The target is a Nudix hydrolase domain-containing protein from Arhodomonas aquaeolei. Its site is a largely nonpolar helix face with charged residues at the edges and strands alongside.

Target sequence: MSTPGRFLGGVAALIENDAGHVLLMRRAAGRDYAPGVWECVTGRLQQGEGFETALHREVHEETGLTVTATALIGTSHFHRGPPSVHTELIGVIYRCRAADPDALRLSAEHDTARWTGTEAGLALAAGSHPAEVWLRRLLLRHRHGPDGTGFELG

Starting minibinder, 94 residues: GIKMKLKKYDGGKELILEMPKDVLNISNVELDKSLEEIGDIIKSYKVVKVTIDYKELNDHLLENIKIIIKYAKYLGIKEIKLTKSHDELDKLAQ

Co-folded model of the target and the binder:
């Protein structure tokens, strides 16, 4: 007999502008986790939220942007910290289009942002931090589409 | 834009990137197109050394050169040279 799991829920948004470039943001230098690391918009679901409600809320909170979800890129499964029932997360990764890319305003969580093609994004995320490995995987999936290895990107 | 030259070098080719002389910012779109071309050249021509030739820096060009160095390293280039010394770029190129 198996007991149903409990999980943190998550979303990520890879947001495109009109040129097909994606929004990456650098975590502010004073943050306790991964300062200076480049990432796309990510966030956790609150109780009572579905994925798309959380998507629009997180995008607006982090960037001030209004977006349309245009595709699912993949899913995530990882632990936010030491492995435990309190850190295990499953999530979905959306491709989005910004209604007005110039309306971008960052929260204090990030100190800079860039609308980035794939190659510049790979360069920005070229380190060994797990979040950088994940972002490179995401950028390549976005560029090349599904490759037969499934949709769970980490 | 960025001018790209290939030269014979021991064990492969040297890719020389001539940054714009007088100016001026390379837009993010222009940089990303150049990075695609740089990547294609590095993969196609057995590039083993990248040299970045620049005359004057502003903050924008400095950030663009940092991205170029990081991309070359990501693609496996181990020898990256700058035609002028700069503390931050020299450390990044190591």
């Amino acid at each position: 007999m198996s007991t149903p799991g409990r999980f943190l829920g998550g979303v990520a948004a890879l947001i495109e502008n009109d040129a097909g470039h994606v929004l990456l943001m650098r975590r502010a230098a004073g943050r306790d986790y991964a300062p200076g690391v480049w990432e796309c918009v990510t966030g956790r679901l609150q109780q009572g939220e579905g994925f798309e409600t959380a998507l629009h809320r997180e995008v607006h909170e982090e960037t001030g942007l209004t977006v349309t979800a245009t595709a699912l890129i993949g899913t995530s499964h990882f632990h936010r910290g030491p492995p435990s029932v309190h850190t295990e997360l499953i999530g979905v990764i959306y491709r989005c289009r910004a209604a007005d890319p110039d309306a971008l305003r960052l929260s204090a969580e990030h100190d800079t942002a860039r609308w980035t093609g794939t190659e510049a994004g790979l360069a920005l995320a070229a380190g060994s931090h797990p979040a950088e490995v994940w972002l490179r995987r995401l950028l390549l999936r976005h560029r090349h589409g599904p490759d037969g290895t499934g949709f769970e990107l980490g | 834009g960025i001018k790209m030259k290939l030269k014979k070098y021991d064990g492969g080719k040297e890719l020389i990137l001539e940054m714009p002389k007088d100016v001026l910012n390379i837009s993010n779109v222009e940089l990303d197109k150049s990075l695609e071309e740089i990547g294609d050249i590095i993969k196609s021509y057995k590039v083993v050394k990248v040299t970045i030739d620049y005359k004057e820096l502003n903050d924008h060009l400095l950030e663009n050169i940092k991205i170029i160095i990081k991309y070359a390293k990501y693609l496996g280039i181990k020898e990256i040279k700058l035609t002028k010394s700069h503390d931050e770029l020299d450390k990044l190129a190591q």

All structures and outcomes here come from computational prediction, and none from experiment.

At the start, binder helix 1 runs past target His21 and Arg114 to Glu119, near the beginning of the target helix. Binder helix 2 covers target Ala120, Leu122, Ala123 and Leu124. Each round modifies the best design so far, called the baseline, and substitutions carry forward only when they improve on it.

Round 1 changes binder asparagine 28 to glutamine, aspartate 32 to tyrosine, glutamate 36 to lysine and tyrosine 71 to leucine. On the target, Asn28 hydrogen-bonds to Arg114, Asp32 engages His21, Arg114 and Gly117, Glu36 meets Glu119 and Arg143, and Tyr71 rests on Glu119 and Ala123. The calculation strongly disfavors the variant and finds no reliable placement for it. Disturbing so many polar contacts may be responsible, but no single substitution can be blamed.

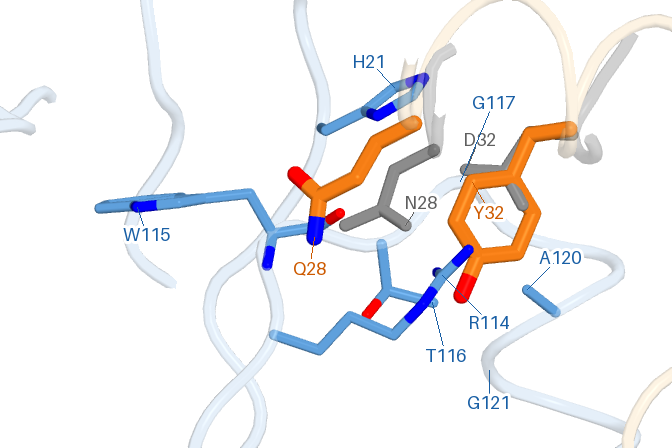
Aspartate 32 to tyrosine and asparagine 28 to glutamine, overlaid on the baseline pose, with old side chains gray, new ones orange and target residues, including His21 and Arg114, blue. Throughout, dashed lines are the polar contacts of just the one model drawn; the text counts only contacts that most of the models share.

Round 2 takes aspartate 32 to asparagine and leucine 35 to phenylalanine. Asp32 forms a salt bridge with target Arg114, while Leu35 lies against target Glu119 and Ala120. This pair is heavily disfavored. Asn32 keeps a hydrogen bond to target His21 but loses the bridge, and Phe35 extends to target Ala123. Although polar contacts appear elsewhere, helix 2 loses packing on both alanines, suggesting that the larger ring crowds it away.

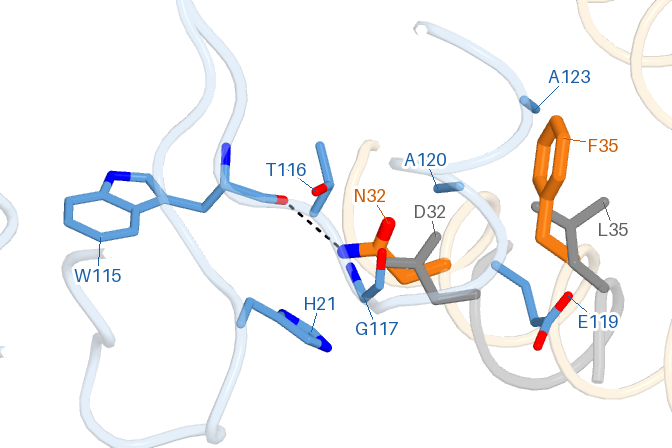
Aspartate 32 to asparagine and leucine 35 to phenylalanine, with target His21, Ala120 and Ala123.

Round 3 changes valine 23 to glycine, in a loop without lasting target contact, and glutamate 36 to tyrosine. Glu36 pairs with target Arg143 but also sits beside the like-charged Glu119. The calculation favors the result, which becomes the baseline. Tyr36 packs against Glu119, and relief of repulsion plausibly outweighs the lost salt bridge, although the loop may contribute. Binder Asp32 also gives up its bonds to target His21 and Arg114.

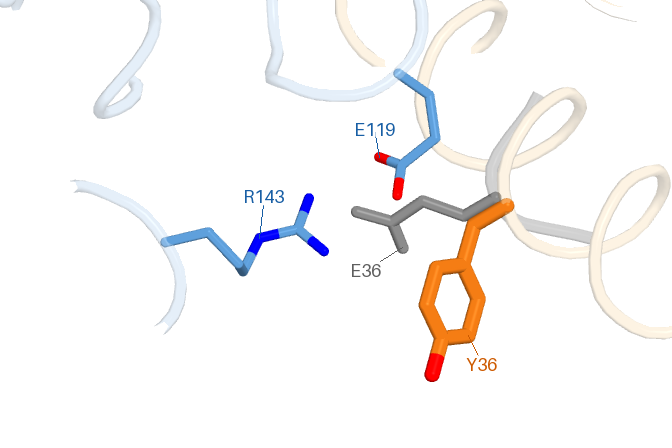
Glutamate 36 to tyrosine, with target Glu119 and Arg143.

Round 4 tries asparagine 28 to aspartate and leucine 35 to tyrosine. Asn28 now hydrogen-bonds to target Arg114 and the Trp115 backbone, and Leu35 still covers Glu119 and Ala120. The variant is strongly disfavored, with no dependable pose. A tyrosine ring may be too bulky so close to the target helix.

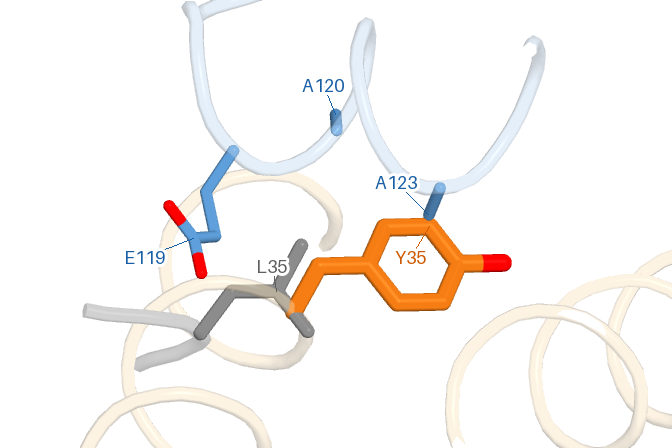
Leucine 35 to tyrosine, with target Glu119, Ala120 and Ala123.

In round 5, helix 2 receives asparagine 64 to phenylalanine and tyrosine 74 to isoleucine. Asn64 only grazes target Arg114, whereas Tyr74 spreads across target Leu122, Ala126 and Arg136. The calculation disfavors this by a wide margin and leaves the docking uncertain. Isoleucine may lack the ring's reach, and phenylalanine may fit poorly at a polar edge.

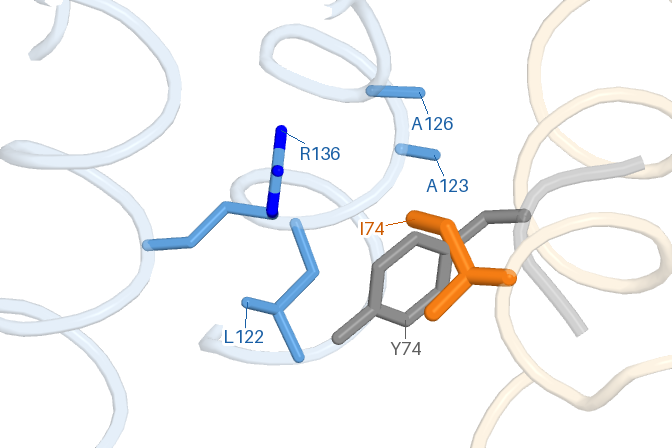
Tyrosine 74 to isoleucine, with target Leu122, Ala126 and Arg136.

Round 6 changes only tyrosine 36 to methionine, at the contact with target Glu119. It is neither favored nor disfavored, so tyrosine stays. Methionine makes the same contact, though binder Val29 slips off target His21. An aromatic ring therefore seems unnecessary here if another sizable neutral side chain takes its place.

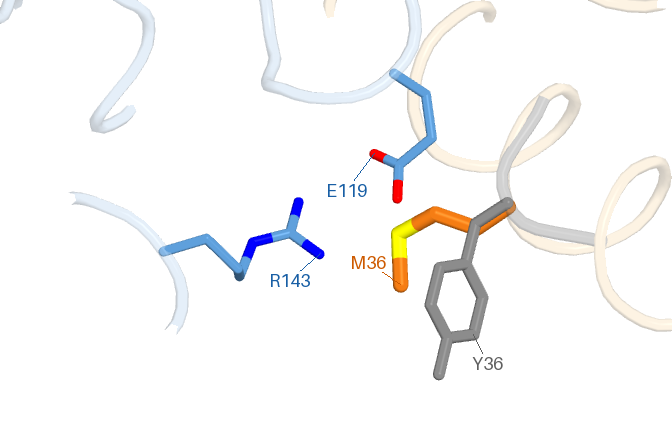
Tyrosine 36 to methionine, with target Glu119 and Arg143.

Round 7 combines leucine 35 to isoleucine with tyrosine 36 to aspartate. Both old residues touch target Glu119, and Leu35 also touches Ala120. The combination is strongly disfavored, and no clear binding mode emerges. Aspartate probably restores repulsion with Glu119, while isoleucine, branched near the backbone, generally suits a helix less well than leucine.

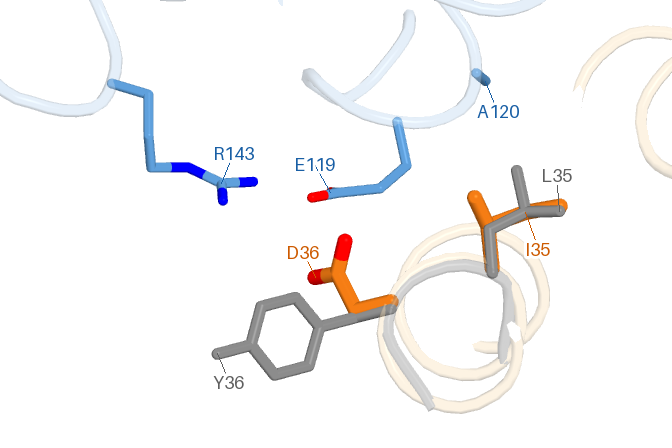
Leucine 35 to isoleucine and tyrosine 36 to aspartate, overlaid on the baseline pose near target Glu119, Ala120 and Arg143.

Round 8 brings valine 29 to histidine, aspartate 32 to threonine, leucine 35 to arginine and tyrosine 74 to isoleucine. The old residues respectively meet target His21, the backbone of Thr118 and Glu119, the Ala120 surface and the Leu122 patch. The calculation heavily disfavors the set and cannot place it with confidence. Burying a charge at position 35 is one of several possible causes.

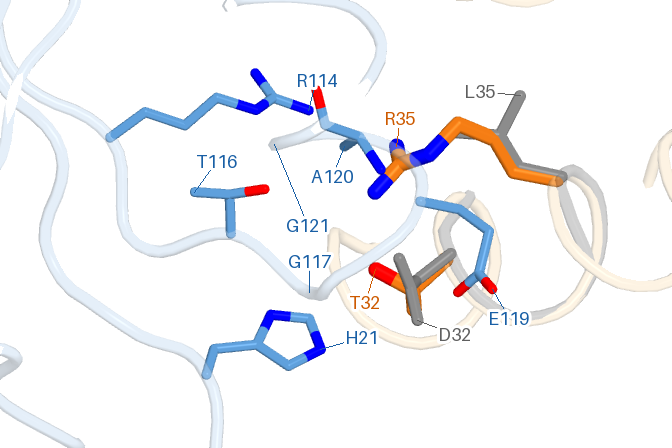
Aspartate 32 to threonine and leucine 35 to arginine, overlaid on the baseline pose near target His21, Gly117 and Ala120.

Round 9 changes asparagine 28 to leucine and leucine 35 to isoleucine, the former bonded to target Arg114 and Trp115, the latter resting on Glu119 and Ala120. Strongly disfavored, this variant has no settled pose. A leucine side chain cannot supply asparagine's hydrogen bonds, and altered branching at 35 may add to the cost.

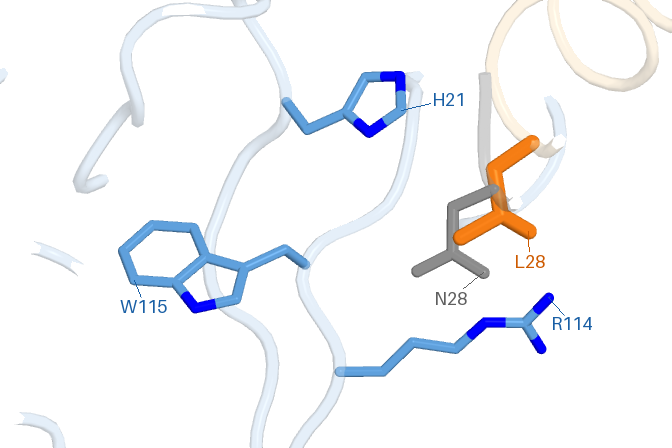
Asparagine 28 to leucine, with target His21, Arg114 and Trp115.

Round 10 changes glycine 39 to arginine, at a helix 1 position with no consistent target contact. The calculation favors it, and it joins the baseline. Arg39 forms a salt bridge with target Glu119, and binder Tyr71 gains a hydrogen bond to the same glutamate. This lone substitution accounts for the gain, probably because charge pairing outweighs the nearness of target Arg143.

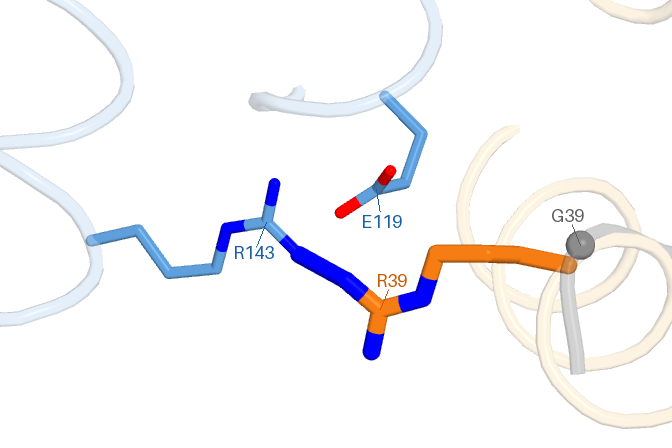
Glycine 39 to arginine, with target Glu119 and Arg143.

Round 11 makes asparagine 28 to aspartate, valine 29 to isoleucine, aspartate 32 to glutamate and asparagine 64 to aspartate. Beforehand, Asn28 bonds to target Arg114 and Trp115, Val29 touches His21, Asp32 bonds to the backbone of Glu119 and Ala120, and Asn64 brushes Arg114. The set is favored, and all four carry forward. Asp28 and Asp64 both form salt bridges with Arg114, Ile29 shifts to target Ala19, and Glu32 adds a bond to the target Thr118 backbone. The first turn of a helix exposes backbone NH groups that suit a carboxylate. Both this capping and the charge pairing may help, but their shares cannot be separated.

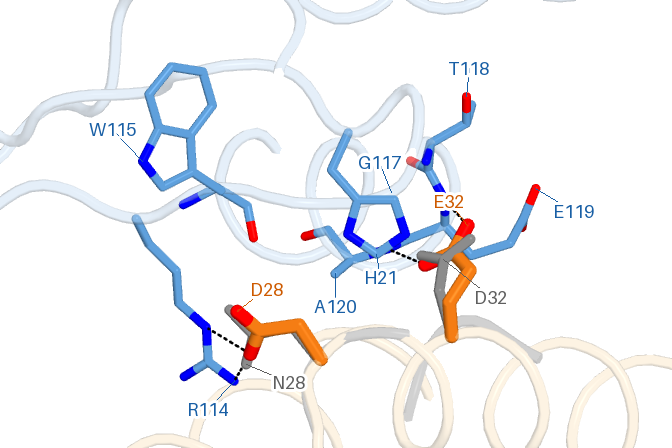
Aspartate 32 to glutamate and asparagine 28 to aspartate, with target Arg114, Thr118, Glu119 and Ala120.

Round 12 changes glutamate 56 to lysine in a loop and aspartate 90 to threonine in helix 3, neither in regular contact with the target. The calculation is essentially indifferent, and the baseline stands. The new residues also stay off the interface, which likely explains the result.

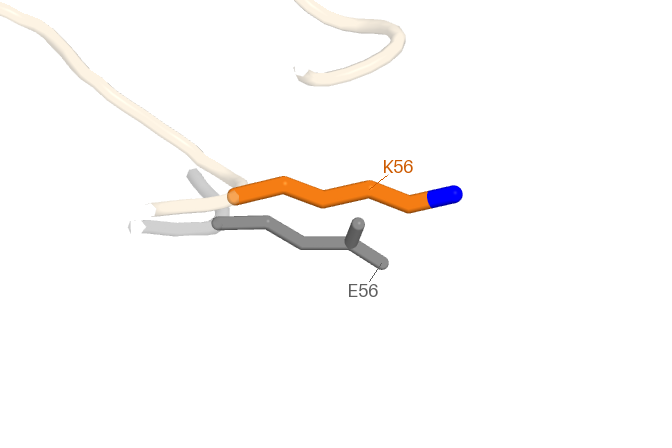
Glutamate 56 to lysine, with no target residue near enough to draw.

Round 13 takes glutamate 18 to isoleucine in strand 2 and leucine 24 to glutamate in a loop, both lacking stable target contacts. Neither version of the design is clearly favored. The replacements gain no partners either, so the interface probably feels little of the relocated charge.

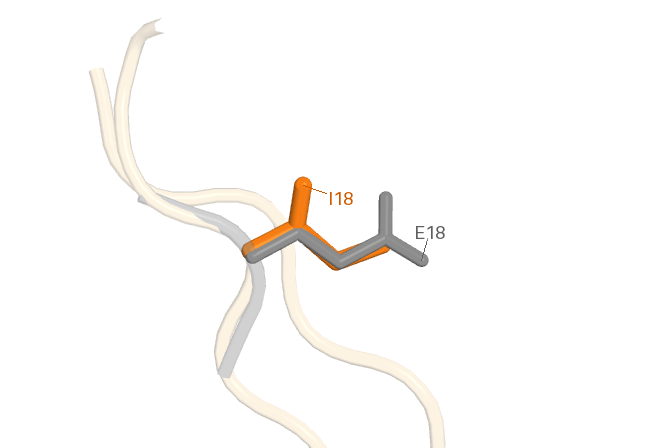
Glutamate 18 to isoleucine, with no target residue nearby.

Round 14 changes glutamate 32 to leucine, leucine 35 to methionine, arginine 39 to glutamate and lysine 70 to arginine. Glu32 caps the target helix, Leu35 lies against it, Arg39 pairs with its Glu119 and Lys70 touches its Ala123. The variant is sharply disfavored and lacks a trustworthy pose. Leucine's side chain cannot cap a helix, and Glu39 would be expected to repel Glu119.

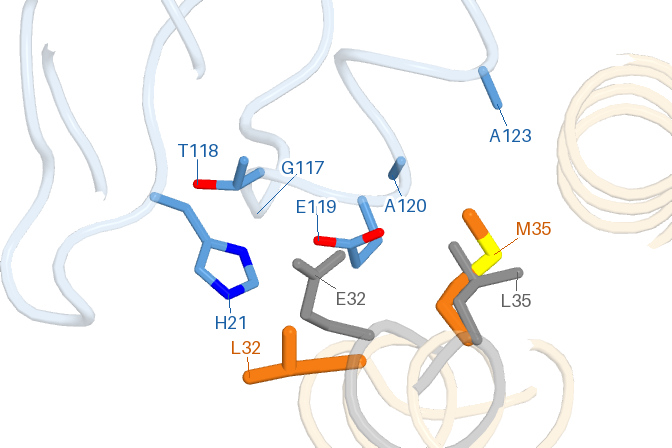
Glutamate 32 to leucine and leucine 35 to methionine, overlaid on the baseline pose near target Thr118, Glu119 and Ala120.

Round 15 introduces aspartate 28 to glutamate, tyrosine 36 to arginine, glutamate 63 to tyrosine and lysine 70 to leucine. Asp28 pairs with target Arg114, which Glu63 skims, while Tyr36 and Lys70 rest on target Glu119 and Ala123 respectively. The calculation strongly disfavors the group. Glu28 keeps the salt bridge, Leu70 keeps the packing and Tyr63 leans on Arg114, but Arg36 scarcely reaches Glu119 and binder Ile67 loses contact with Arg114. These modest shifts do not fully explain so large a decline.

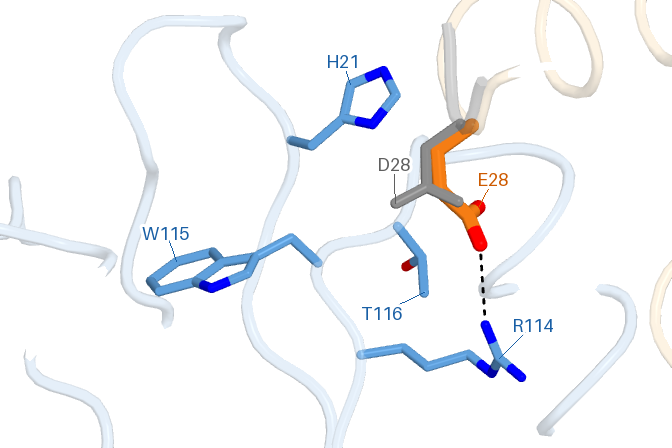
Aspartate 28 to glutamate, with target His21, Arg114 and Trp115.

Round 16 changes tyrosine 45 to glutamate in a loop and aspartate 87 to proline in helix 3, neither with a persistent target partner. The calculation shows no real preference, so both are left behind. The new side chains likewise remain outside the interface.

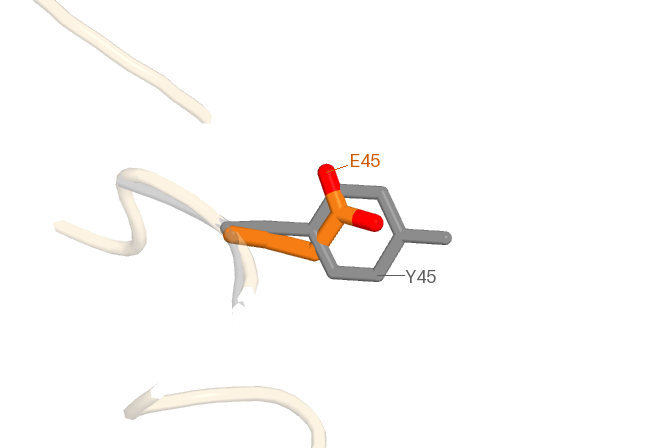
Tyrosine 45 to glutamate, with no target residue in range.

Round 17 tries glutamate 32 to aspartate, tyrosine 36 to glutamate, aspartate 40 to serine and histidine 60 to asparagine. Glu32 caps the target helix, Tyr36 touches target Glu119, Asp40 has no regular partner and His60 grazes target Arg114. The result is heavily disfavored. Asp32 loses the bond to the target Thr118 backbone, Glu36 puts negative charge beside Glu119, and Ser40 and Asn60 make no lasting contact. Reduced capping and renewed repulsion are the likeliest causes.

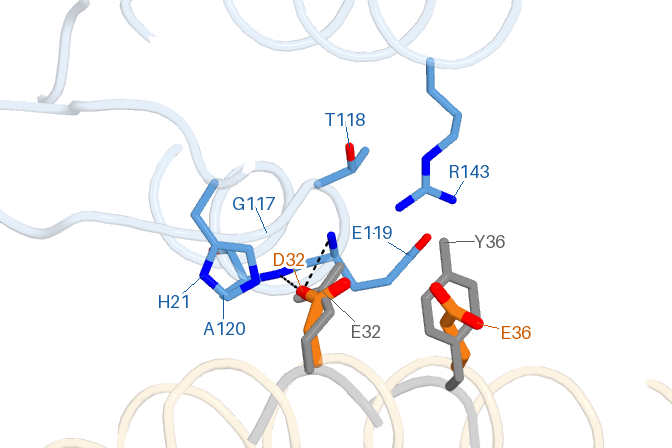
Glutamate 32 to aspartate and tyrosine 36 to glutamate, with target Thr118, Glu119 and Arg143.

Round 18 changes lysine 8 to proline in strand 1, outside the interface. It is neither favored nor disfavored, and lysine stays. Proline gains no target contact, and although it often disrupts strands, it appears tolerated in this prediction.

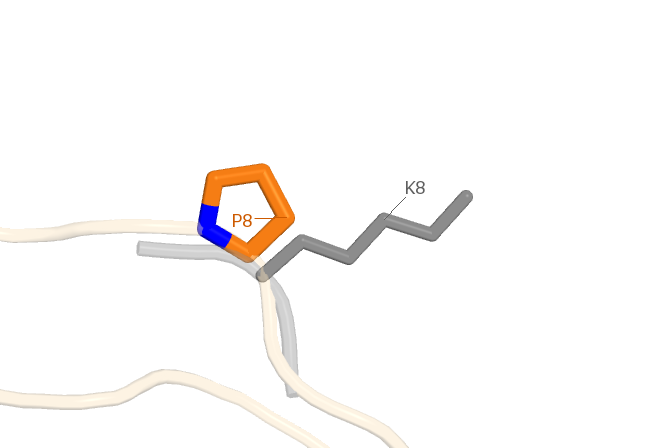
Lysine 8 to proline, with no target residue close by.

The best design is the one from round 11, which the calculation strongly favors over the start and models with a confident interface. Its new residues are Gly23, Asp28, Ile29, Glu32, Tyr36, Arg39 and Asp64.

Final sequence: GIKMKLKKYDGGKELILEMPKDGLNISDIELEKSLYEIRDIIKSYKVVKVTIDYKELNDHLLEDIKIIIKYAKYLGIKEIKLTKSHDELDKLAQ

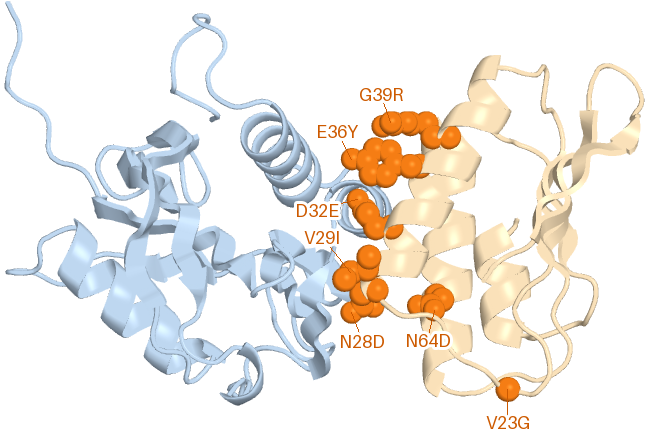
The whole final complex, with the target pale blue, the binder pale orange and side chains that differ from the start as orange spheres.

The predictions favor a binder that answers each polar feature of this site locally. Aspartates at binder positions 28 and 64 pair with target Arg114, and glutamate at 32 caps the target helix, though these are favored as a group together with Ile29. Target Glu119 is best met by arginine at 39, a sizable neutral residue such as tyrosine or methionine at 36, and a hydrogen bond from Tyr71. Binder Leu35, Ile67, Lys70 and Tyr74 cover the nonpolar helix face.

The predictions argue against an acid at 36 or 39 and against losing the carboxylate at 32. Every variant that replaces Leu35 or Tyr74 is also strongly disfavored. All these warnings come from combined substitutions, so the cautious choice is to keep the existing packing and match the charges around it.